The site to be bound on this bacterial tRNA (guanine-N(7)-)-methyltransferase poses a mixed chemical problem. Acidic side chains flank a short strand with exposed backbone and a patch of histidine, proline and leucine, so a binder must cover nonpolar surface while accommodating charges that are costly to remove from water.

Target sequence: MARRKLEKFADLHSYPNVYEYGYAELSSPEVARQIAGRWSERAFDADRPLILELGCGRGEYTVALAQQDITHNYIGVDRKGARMWHGATEALDKGLSNAAFLRTDINLLPLAFAPGEVSELWITFPDPQMKRTRSRLLSSAFFASYNRYLKPDGVVHLKTDSTFLYEYTLSLLEVNDIHPLVALPDLYQEEQVLTQYDIPRVLTHYEKQWLGRGKMIKYIRFALPERAQWLEPECEPEHDDYTSWSQVPGGLLHQVEQAFAQEE

Starting nanobody (VHH): EVQLQASGGGLVQAGGSLRLSCAASRSDDKIKFPGWYRQAPGKQRELVASISKKGSQYYPDSVKGRFAISRDNAENTVYLQMNSLKPEDTAVYYCNTLMSDAVEFWGQGTQVTVSS

Here is the predicted structure of the unmutated complex.
């Protein structure tokens, strides 16, 4: 068991669809020049608009998005490699030429991508960082970071189980005069919503755990403009209370799985 | 709980105007982005107007300059003034509010039909 995990982690370097860069590499102008602005030609078989998943974990969402949408190139980004090999393997097994993985710190992405190289961001089940705004992926600091590589008015998608993060994000958008294009406090409340808003039908292992506990999944979509300065909301919402959850028998998972099976 | 009632749809000739209303059953400080969506047959539902608590307004390019959102806080009502209507504006129009909690509220759809 442990030997097999170590062998797979050590083999991550040999995956043709996995790219690993640290601070030392990305801070080198010679190395960064070979990477930034060149993702379409180096990682993919065609020049397509590029979408990143931030915090891809096992890569389930990255693989599912790439499989459902052959018109875009997808990169799953995560700092930890121990779980990324799952998605990298699945993408290769399925022959997905529009899916790749980047093991790096999300804070380093302005060095890994050229201005405007990224068209969309998917931020899936991020740590809400309720006490540390500077580490929160939906925050004024990270909006400034995204501006360095996301195209102007590039689309940002948030999926989260966190009520804190959902409410905070709406306040962050409001204080910065950004109107969400879609905001759903219960994404799976009605089966037709996904089709109505063109939201991908993807149900990850992590997401199933929260649905099984009766947590609703929240979704926000917005376009991120370019700004010289970003504001933080003056007040923050109540922190999540993980000791309170839905009273729905068997959680919400069964209902969501039935809805996915009934599409068409 | 907040209930929404949409009204004002109908049949109008191209170049005409309509005013949609969305009355909320009560005020709620958690309402952040009241707005209007539309959905034509076989199309995705799209945001066509939104207004923030501070009065900031959003319109997509397809309706900018022709549609105007406003609200009357005393009546808990949001309006959509639609001018210079085109056949492409034909859709069911929905009002929505974006609550800061986990509950979403939608008004009933109201049909807008623009004849050439």
């Amino acid at each position: 068991m442990a030997r097999r995990k170590l062998e797979k982690f050590a083999d991550l370097h040999s995956y043709p669809n996995v790219y690993e860069y640290g601070y030392a590499e990305l801070s080198s102008p010679e190395v960064a020049r070979q990477i930034a602005g060149r993702w379409s030609e180096r990682a993919f078989d065609a020049d397509r608009p590029l979408i990143l998943e931030l915090g891809c974990g096992r890569g389930e969402y990255t693989v599912a998005l790439a499989q459902q949408d052959i018109t875009h190139n997808y990169i799953g980004v995560d700092r930890k490699g121990a779980r990324m090999w799952h998605g990298a393997t699945e993408a290769l097994d399925k022959g997905l030429s529009n899916a790749a993985f980047l093991r790096t710190d999300i804070n380093l992405l302005p060095l890994a991508f050229a201005p405007g190289e990224v068209s969309e961001l998917w931020i899936t089940f991020p740590d809400p960082q309720m006490k540390r705004t500077r580490s929160r992926l939906l925050s004024s600091a990270f909006f400034a970071s995204y501006n360095r590589y996301l195209k102007p008015d590039g689309v940002v998608h948030l999926k989260t189980d966190s009520t804190f993060l959902y409410e905070y994000t709406l306040s962050l958008l409001e204080v910065n005069d950004i109107h969400p294009l879609v905001a759903l406090p219960d994404l799976y409340q009605e089966e037709q919503v996904l089709t109505q808003y063109d939201i991908p039908r993807v149900l990850t292992h992590y997401e199933k755990q929260w649905l099984g506990r009766g947590k609703m999944i929240k979704y926000i979509r917005f376009a991120l403009p370019e700004r010289a300065q970003w504001l933080e909301p003056e007040c923050e919402p109540e922190h999540d209370d993980y000791t309170s959850w839905s009273q729905v028998p068997g959680g919400l998972l069964h209902q969501v799985e039935q809805a996915f099976a009934q599409e068409e | 709980e907040v209930q929404l009632q949409a009204s004002g749809g109908g049949l109008v000739q191209a170049g005409g105007s309509l005013r949609l209303s969305c009355a909320a059953s009560r005020s709620d400080d958690k309402i952040k982005f009241p707005g209007w969506y539309r959905q034509a047959p076989g199309k995705q539902r799209e945001l066509v107007a939104s207004i923030s608590k501070k009065g900031s307004q959003y319109y997509p390019d397809s309706v900018k300059g022709r549609f105007a959102i406003s609200r009357d806080n005393a009546e808990n009502t949001v309006y959509l003034q639609m001018n210079s209507l085109k056949p492409e504006d034909t859709a069911v129009y929905y009002c929505n509010t974006l609550m800061s909690d986990a509950v979403e509220f939608w008004g009933q759809g109201t049909q807008v039909t623009v004849s050439s």

Every structure and outcome here reflects a prediction model's view of the interface, and none is a laboratory measurement. Numbering runs sequentially along each chain, without an antibody scheme, and all residues named above 116 are the target's.

Initially, the binder's CDR1 sets Lys32 against target Glu174 and Phe33 against Glu174, His179 and Pro180. In CDR2, Ser50, Ser56 and Tyr58 surround target His179, while Lys54 pairs with Asp177. Framework residues meet target Leu181 and Gln196 to Asp198, and CDR3 adds packing contacts. Each variant is made from, and compared with, the best design so far, called the template.

## Positions 53 and 102

The p.Lys53Arg + p.Ala102Gly variant is predicted to leave the binder better able to bind the target, and it becomes the template. In CDR2, Lys53 only grazes target Glu174, whereas Arg53 forms a salt bridge with it. In CDR3, Gly102 trades alanine's faint contacts with target Pro185 and Met216 for a backbone hydrogen bond to Tyr166.

Binder Phe33 also gains packing against Ile178, while Leu98, Glu104 and Trp106 lose theirs against Pro180, Pro185 and Tyr197, respectively. Arginine's reach and glycine's backbone freedom may both help, but neither is tested alone.

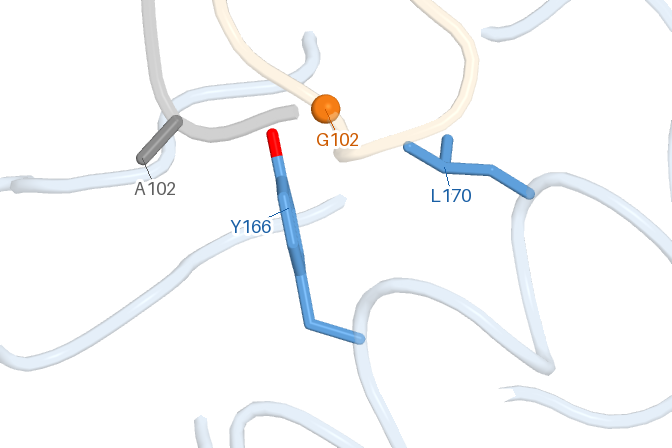
The p.Ala102Gly site with the old binder laid onto the new pose, showing the old residue in gray, the new in orange, and target Tyr166 and Leu170 in blue. These views use one predicted model apiece and draw its polar contacts as dashes; the discussion ignores those that don't recur across predictions.

## Positions 50 and 57

Carrying p.Ser50Thr + p.Gln57Tyr, the binder falls far short of the template in predicted binding. Ser50 packs against target His179 and hydrogen bonds to it, while Gln57 hardly reaches it. The variant cannot be placed reliably on the target, so its contacts are unknown. Threonine's extra methyl may crowd the histidine, although the bulky tyrosine could also be responsible.

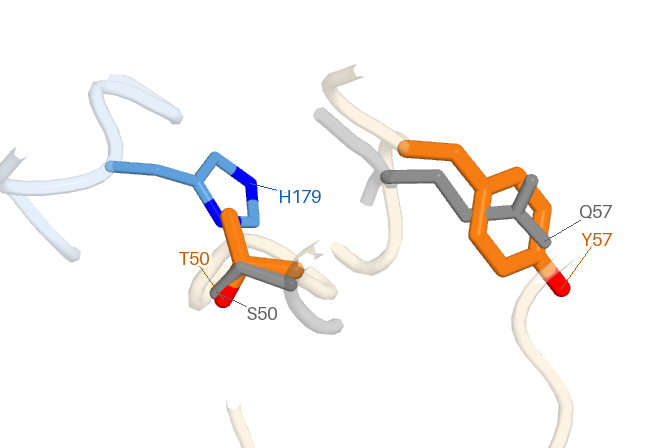
The p.Ser50Thr + p.Gln57Tyr variant laid onto the template's pose, beside target His179.

## Positions 56 and 58

With p.Ser56Leu + p.Tyr58Arg, computed binding comes out far weaker than for the template. Ser56 hydrogen bonds to target His179 through both backbone and side chain, and Tyr58 lies against His179 and Leu181. No dependable complex emerges for the variant. Leucine lacks the hydroxyl, and arginine puts a charge where a ring covered nonpolar surface, so either could plausibly disturb this cluster.

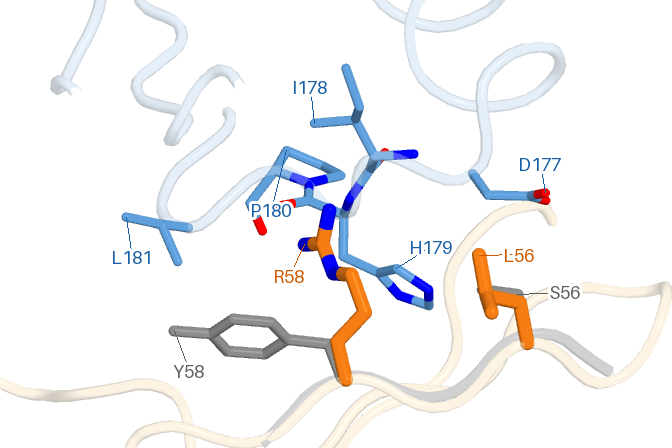
The p.Ser56Leu + p.Tyr58Arg variant on the template's pose, with target Asp177 through Leu181.

## Positions 52 and 58

Once p.Ser52Glu + p.Tyr58Asn is introduced, the binder is expected to hold the target far more loosely. Its placement is uncertain, but asparagine is probably too small to replace Tyr58 against target His179 and Leu181. Glutamate, replacing a serine that only brushes His179, may also be repelled by target Glu174 and Asp177.

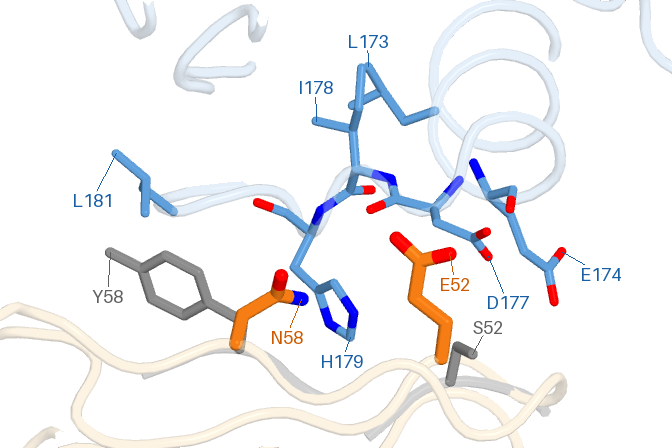
The p.Ser52Glu + p.Tyr58Asn variant on the template's pose, near target Glu174, Asp177, His179 and Leu181.

## Position 99

In brief, the prediction for p.Met99Ala is much worse. Neither methionine nor alanine keeps a steady contact with the target here, yet the effects spread. Binder Gly102 loses its hydrogen bond to Tyr166, Ser56 its side-chain hydrogen bond to His179, and Arg45 its packing against Gln196. Met99 may therefore support the binder's own shape, holding CDR3 in position.

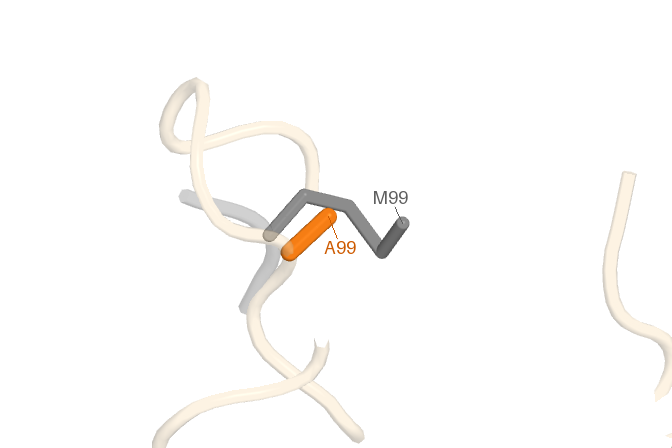
The p.Met99Ala site, with no target residue near enough to draw.

## Positions 33 and 56

The p.Phe33Tyr + p.Ser56Asp variant is predicted to be far less able to bind. In the template, Phe33 nestles against target Glu174, Ile178, His179 and Pro180, and Ser56 touches Asp177 while bonding to His179. The variant has no trustworthy bound arrangement. The added hydroxyl may not fit around the ring, and aspartate may be repelled by Asp177.

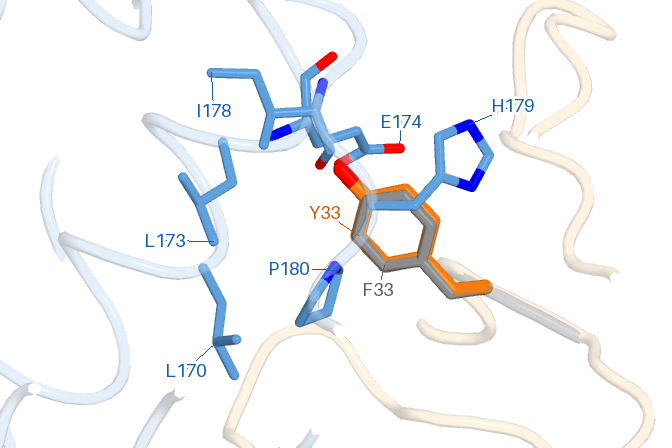
The p.Phe33Tyr mutation on the template's pose, among target Glu174, Ile178, His179 and Pro180.

## Positions 52 and 104

The binder carrying p.Ser52Pro + p.Glu104Asp greatly underperforms the template in modelled binding. Ser52 only skims target His179, as Glu104 does Ala183 and Leu184, and the variant's placement is unresolved, so contacts do not explain the loss. One possibility is that proline distorts the CDR2 backbone.

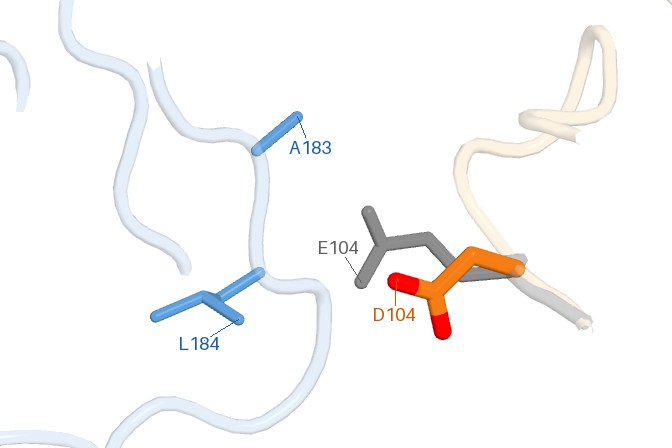
The p.Glu104Asp mutation beside target Ala183 and Leu184.

## Position 104

With p.Glu104Val, predicted binding comes out stronger than for the template, and the mutation is carried forward. Valine makes only glancing contact with target Ala183 and Pro185, much as glutamate does with Ala183 and Leu184. Elsewhere, binder Lys54 recovers the salt bridge to Asp177 seen in the starting design. Since little local packing is added, the benefit may come from removing a negative charge that faces a nonpolar patch on an acidic target.

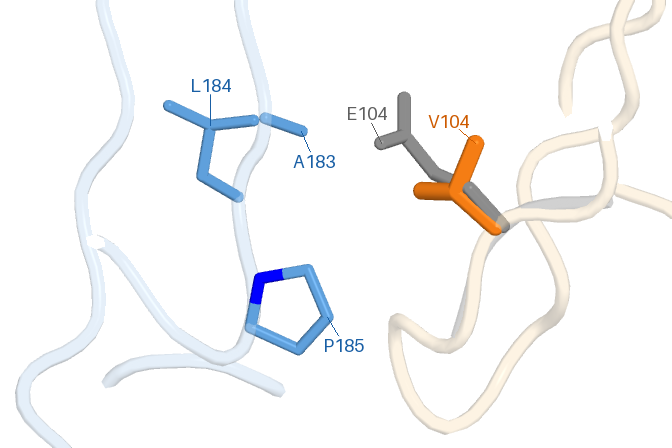
The p.Glu104Val mutation beside target Ala183, Leu184 and Pro185.

## Positions 32 and 54

Once p.Lys32Asn + p.Lys54Tyr is in place, the binder is modelled as binding far more loosely. In the template, Lys32 hydrogen bonds to target Ser171 and forms a salt bridge with Glu174, while Lys54 bonds to the backbone of Val175 and pairs with Asp177. The variant finds no convincing fit. Neither replacement is charged, so lost attraction to these carboxylates is a likely cause.

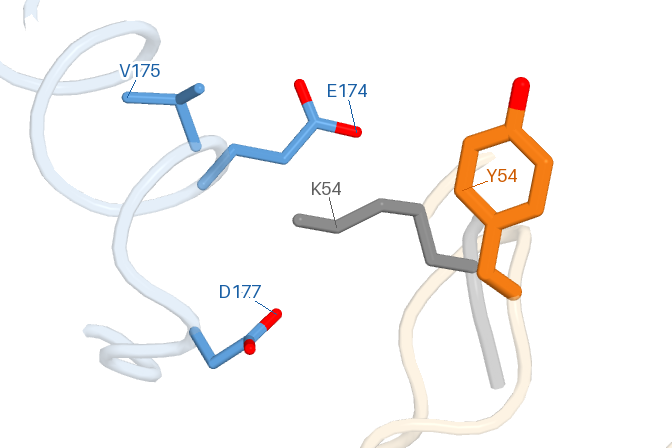
The p.Lys54Tyr mutation on the template's pose, near target Glu174, Val175 and Asp177.

## Position 102

Put briefly, the computed verdict on p.Gly102Trp is much worse. Glycine's backbone hydrogen bond to target Tyr166 disappears, and tryptophan makes no lasting contact in return. The binder also loses the Gln44 hydrogen bond to Asp198, the Lys54 salt bridge to Asp177 and Leu98 packing against Leu170, although Trp106 regains Tyr197. The loop seems to need a small, flexible residue here.

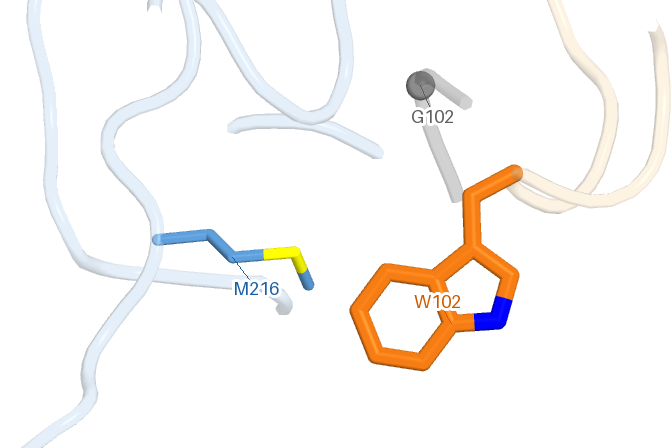
The p.Gly102Trp site with the old binder laid onto the new pose, near target Met216.

## Positions 50 and 100

The p.Ser50Tyr + p.Ser100Thr variant is expected to leave the binder far less able to bind. Ser50 is hydrogen bonded to target His179, whereas Ser100 scarcely meets Glu167, and the new contacts cannot be assigned. As with threonine at position 50, a larger residue may lack room beside the histidine, though the second mutation again clouds the cause.

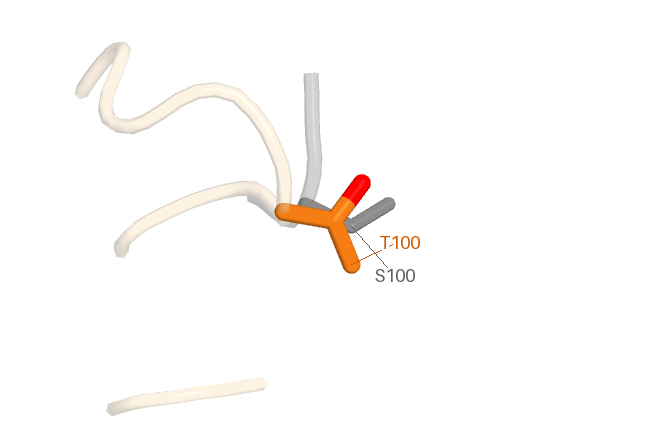
The p.Ser100Thr mutation on the template's pose, with no target residue close enough to draw.

## Positions 54 and 103

Carrying p.Lys54Arg + p.Val103Arg, the binder outperforms the template in predicted binding and replaces it. Arg54 keeps the salt bridge to target Asp177 and exchanges lysine's hydrogen bond to the Val175 backbone for packing against Glu174. Arg103, like valine, merely grazes target Pro185. The broad guanidinium group at 54 may suit the acidic patch, and the extra charge at 103 may attract the target from a distance, but their shares cannot be separated.

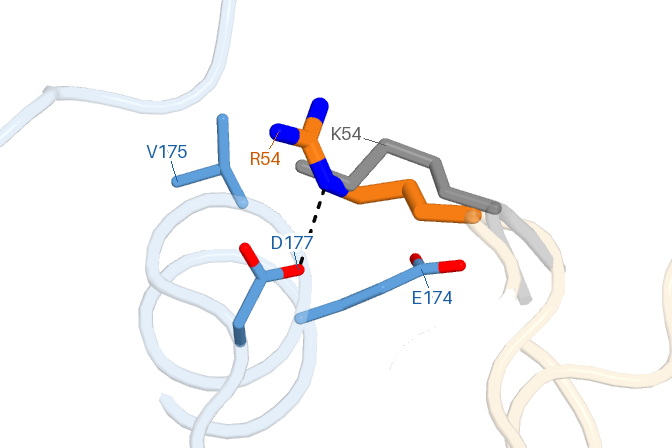
The p.Lys54Arg mutation with target Glu174, Val175 and Asp177.

## Positions 52 and 100

With p.Ser52Lys + p.Ser100Gly, modelled binding comes out far weaker than for the template. The serines have only marginal contacts, with target His179 and Glu167 respectively, and the variant gives no reliable complex, so the cause is unclear. Lysine might crowd CDR2, or glycine might loosen CDR3. Added positive charge evidently does not guarantee a better prediction.

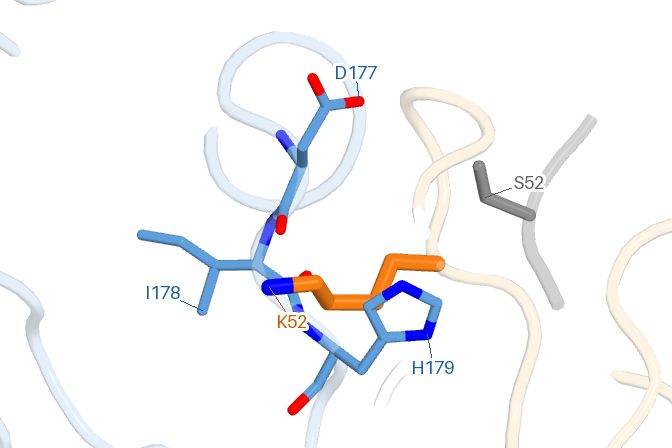
The p.Ser52Lys mutation on the template's pose, near target Asp177, Ile178 and His179.

## Position 57

Once p.Gln57Thr is made, the binder is predicted to bind about as before, and the template stays unchanged. Glutamine and threonine both make minimal contact with target His179, suggesting that this side chain contributes little, despite lying between Ser56 and Tyr58.

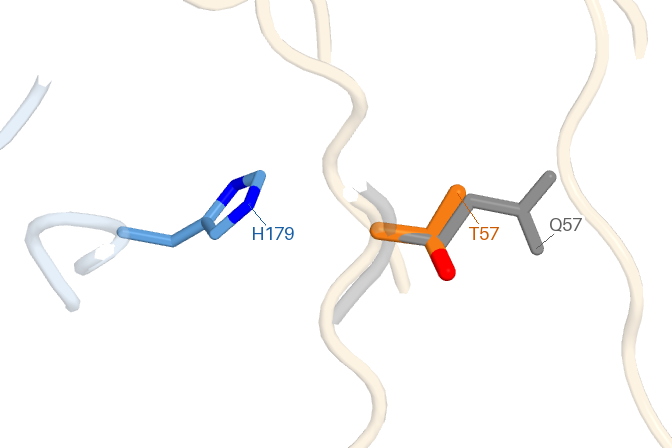
The p.Gln57Thr mutation beside target His179.

## Positions 33 and 51

Summed up, the prediction for p.Phe33Glu + p.Ile51Leu is far worse. The variant, which cannot be positioned with confidence, lacks the ring that rests on target Glu174, Ile178, His179 and Pro180. A carboxylate there would probably pack poorly and repel Glu174. Ile51 hardly contacts His179, but its replacement could alter the binder's internal packing.

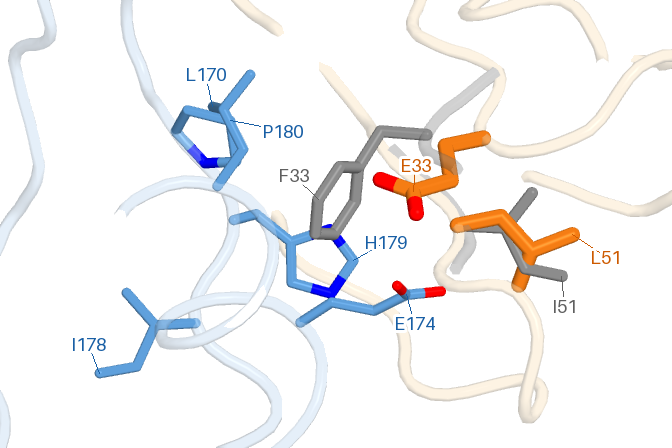
The p.Phe33Glu + p.Ile51Leu variant on the template's pose, with target Leu170, Glu174, Ile178, His179 and Pro180.

## Positions 50 and 58

The p.Ser50Gln + p.Tyr58Thr variant is computed to be far less able to bind. Both original residues lie against target His179, and Tyr58 also covers Leu181. No credible binding geometry results. Glutamine may be too long to reproduce serine's hydrogen bond, and threonine too short to replace the ring.

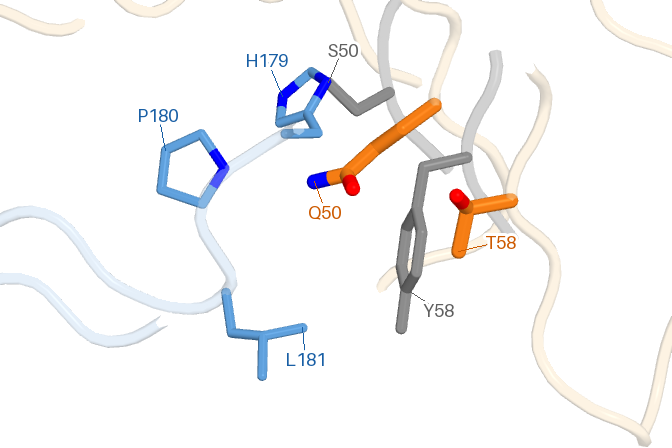
The p.Ser50Gln + p.Tyr58Thr mutations with target His179, Pro180 and Leu181.

## The resulting design

The best design carries p.Lys53Arg + p.Lys54Arg + p.Ala102Gly + p.Val103Arg + p.Glu104Val. It is predicted to bind far better than the starting nanobody, with a confidently modelled interface.

Final sequence: EVQLQASGGGLVQAGGSLRLSCAASRSDDKIKFPGWYRQAPGKQRELVASISRRGSQYYPDSVKGRFAISRDNAENTVYLQMNSLKPEDTAVYYCNTLMSDGRVFWGQGTQVTVSS

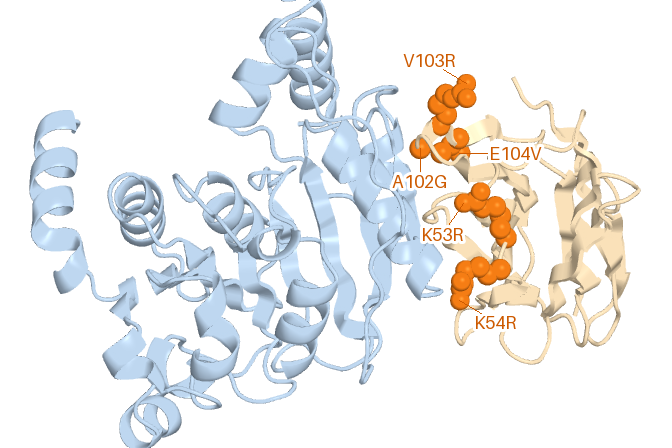
The whole final complex, with the target in pale blue, the binder in pale orange and side chains that differ from the start as orange spheres.

## What this target wants

The predictions favor long, positive binder side chains facing the target's acidic patch: Lys32 and Arg53 at Glu174, and Arg54 at Asp177. Around target His179, they favor small hydroxyl residues at 50 and 56, flanked by the rings of Phe33 and Tyr58. Framework Tyr37, Gln44, Arg45 and Leu47 extend the interface over target Leu181 and Gln196 to Asp198, and CDR3 Leu98 covers Leu170 and Ala183, though none of these is varied. Elsewhere in CDR3, the preferred residues are methionine at 99, glycine at 102 for its backbone bond to Tyr166, and valine over glutamate at 104.

The predictions argue against enlarging the serines around His179, replacing the aromatic rings, removing the positive charges or adding acids near the target's carboxylates. These lessons rest on paired mutations and are less certain than the two that single mutations support: avoid trimming Met99 to alanine, and avoid the bulk of tryptophan at 102.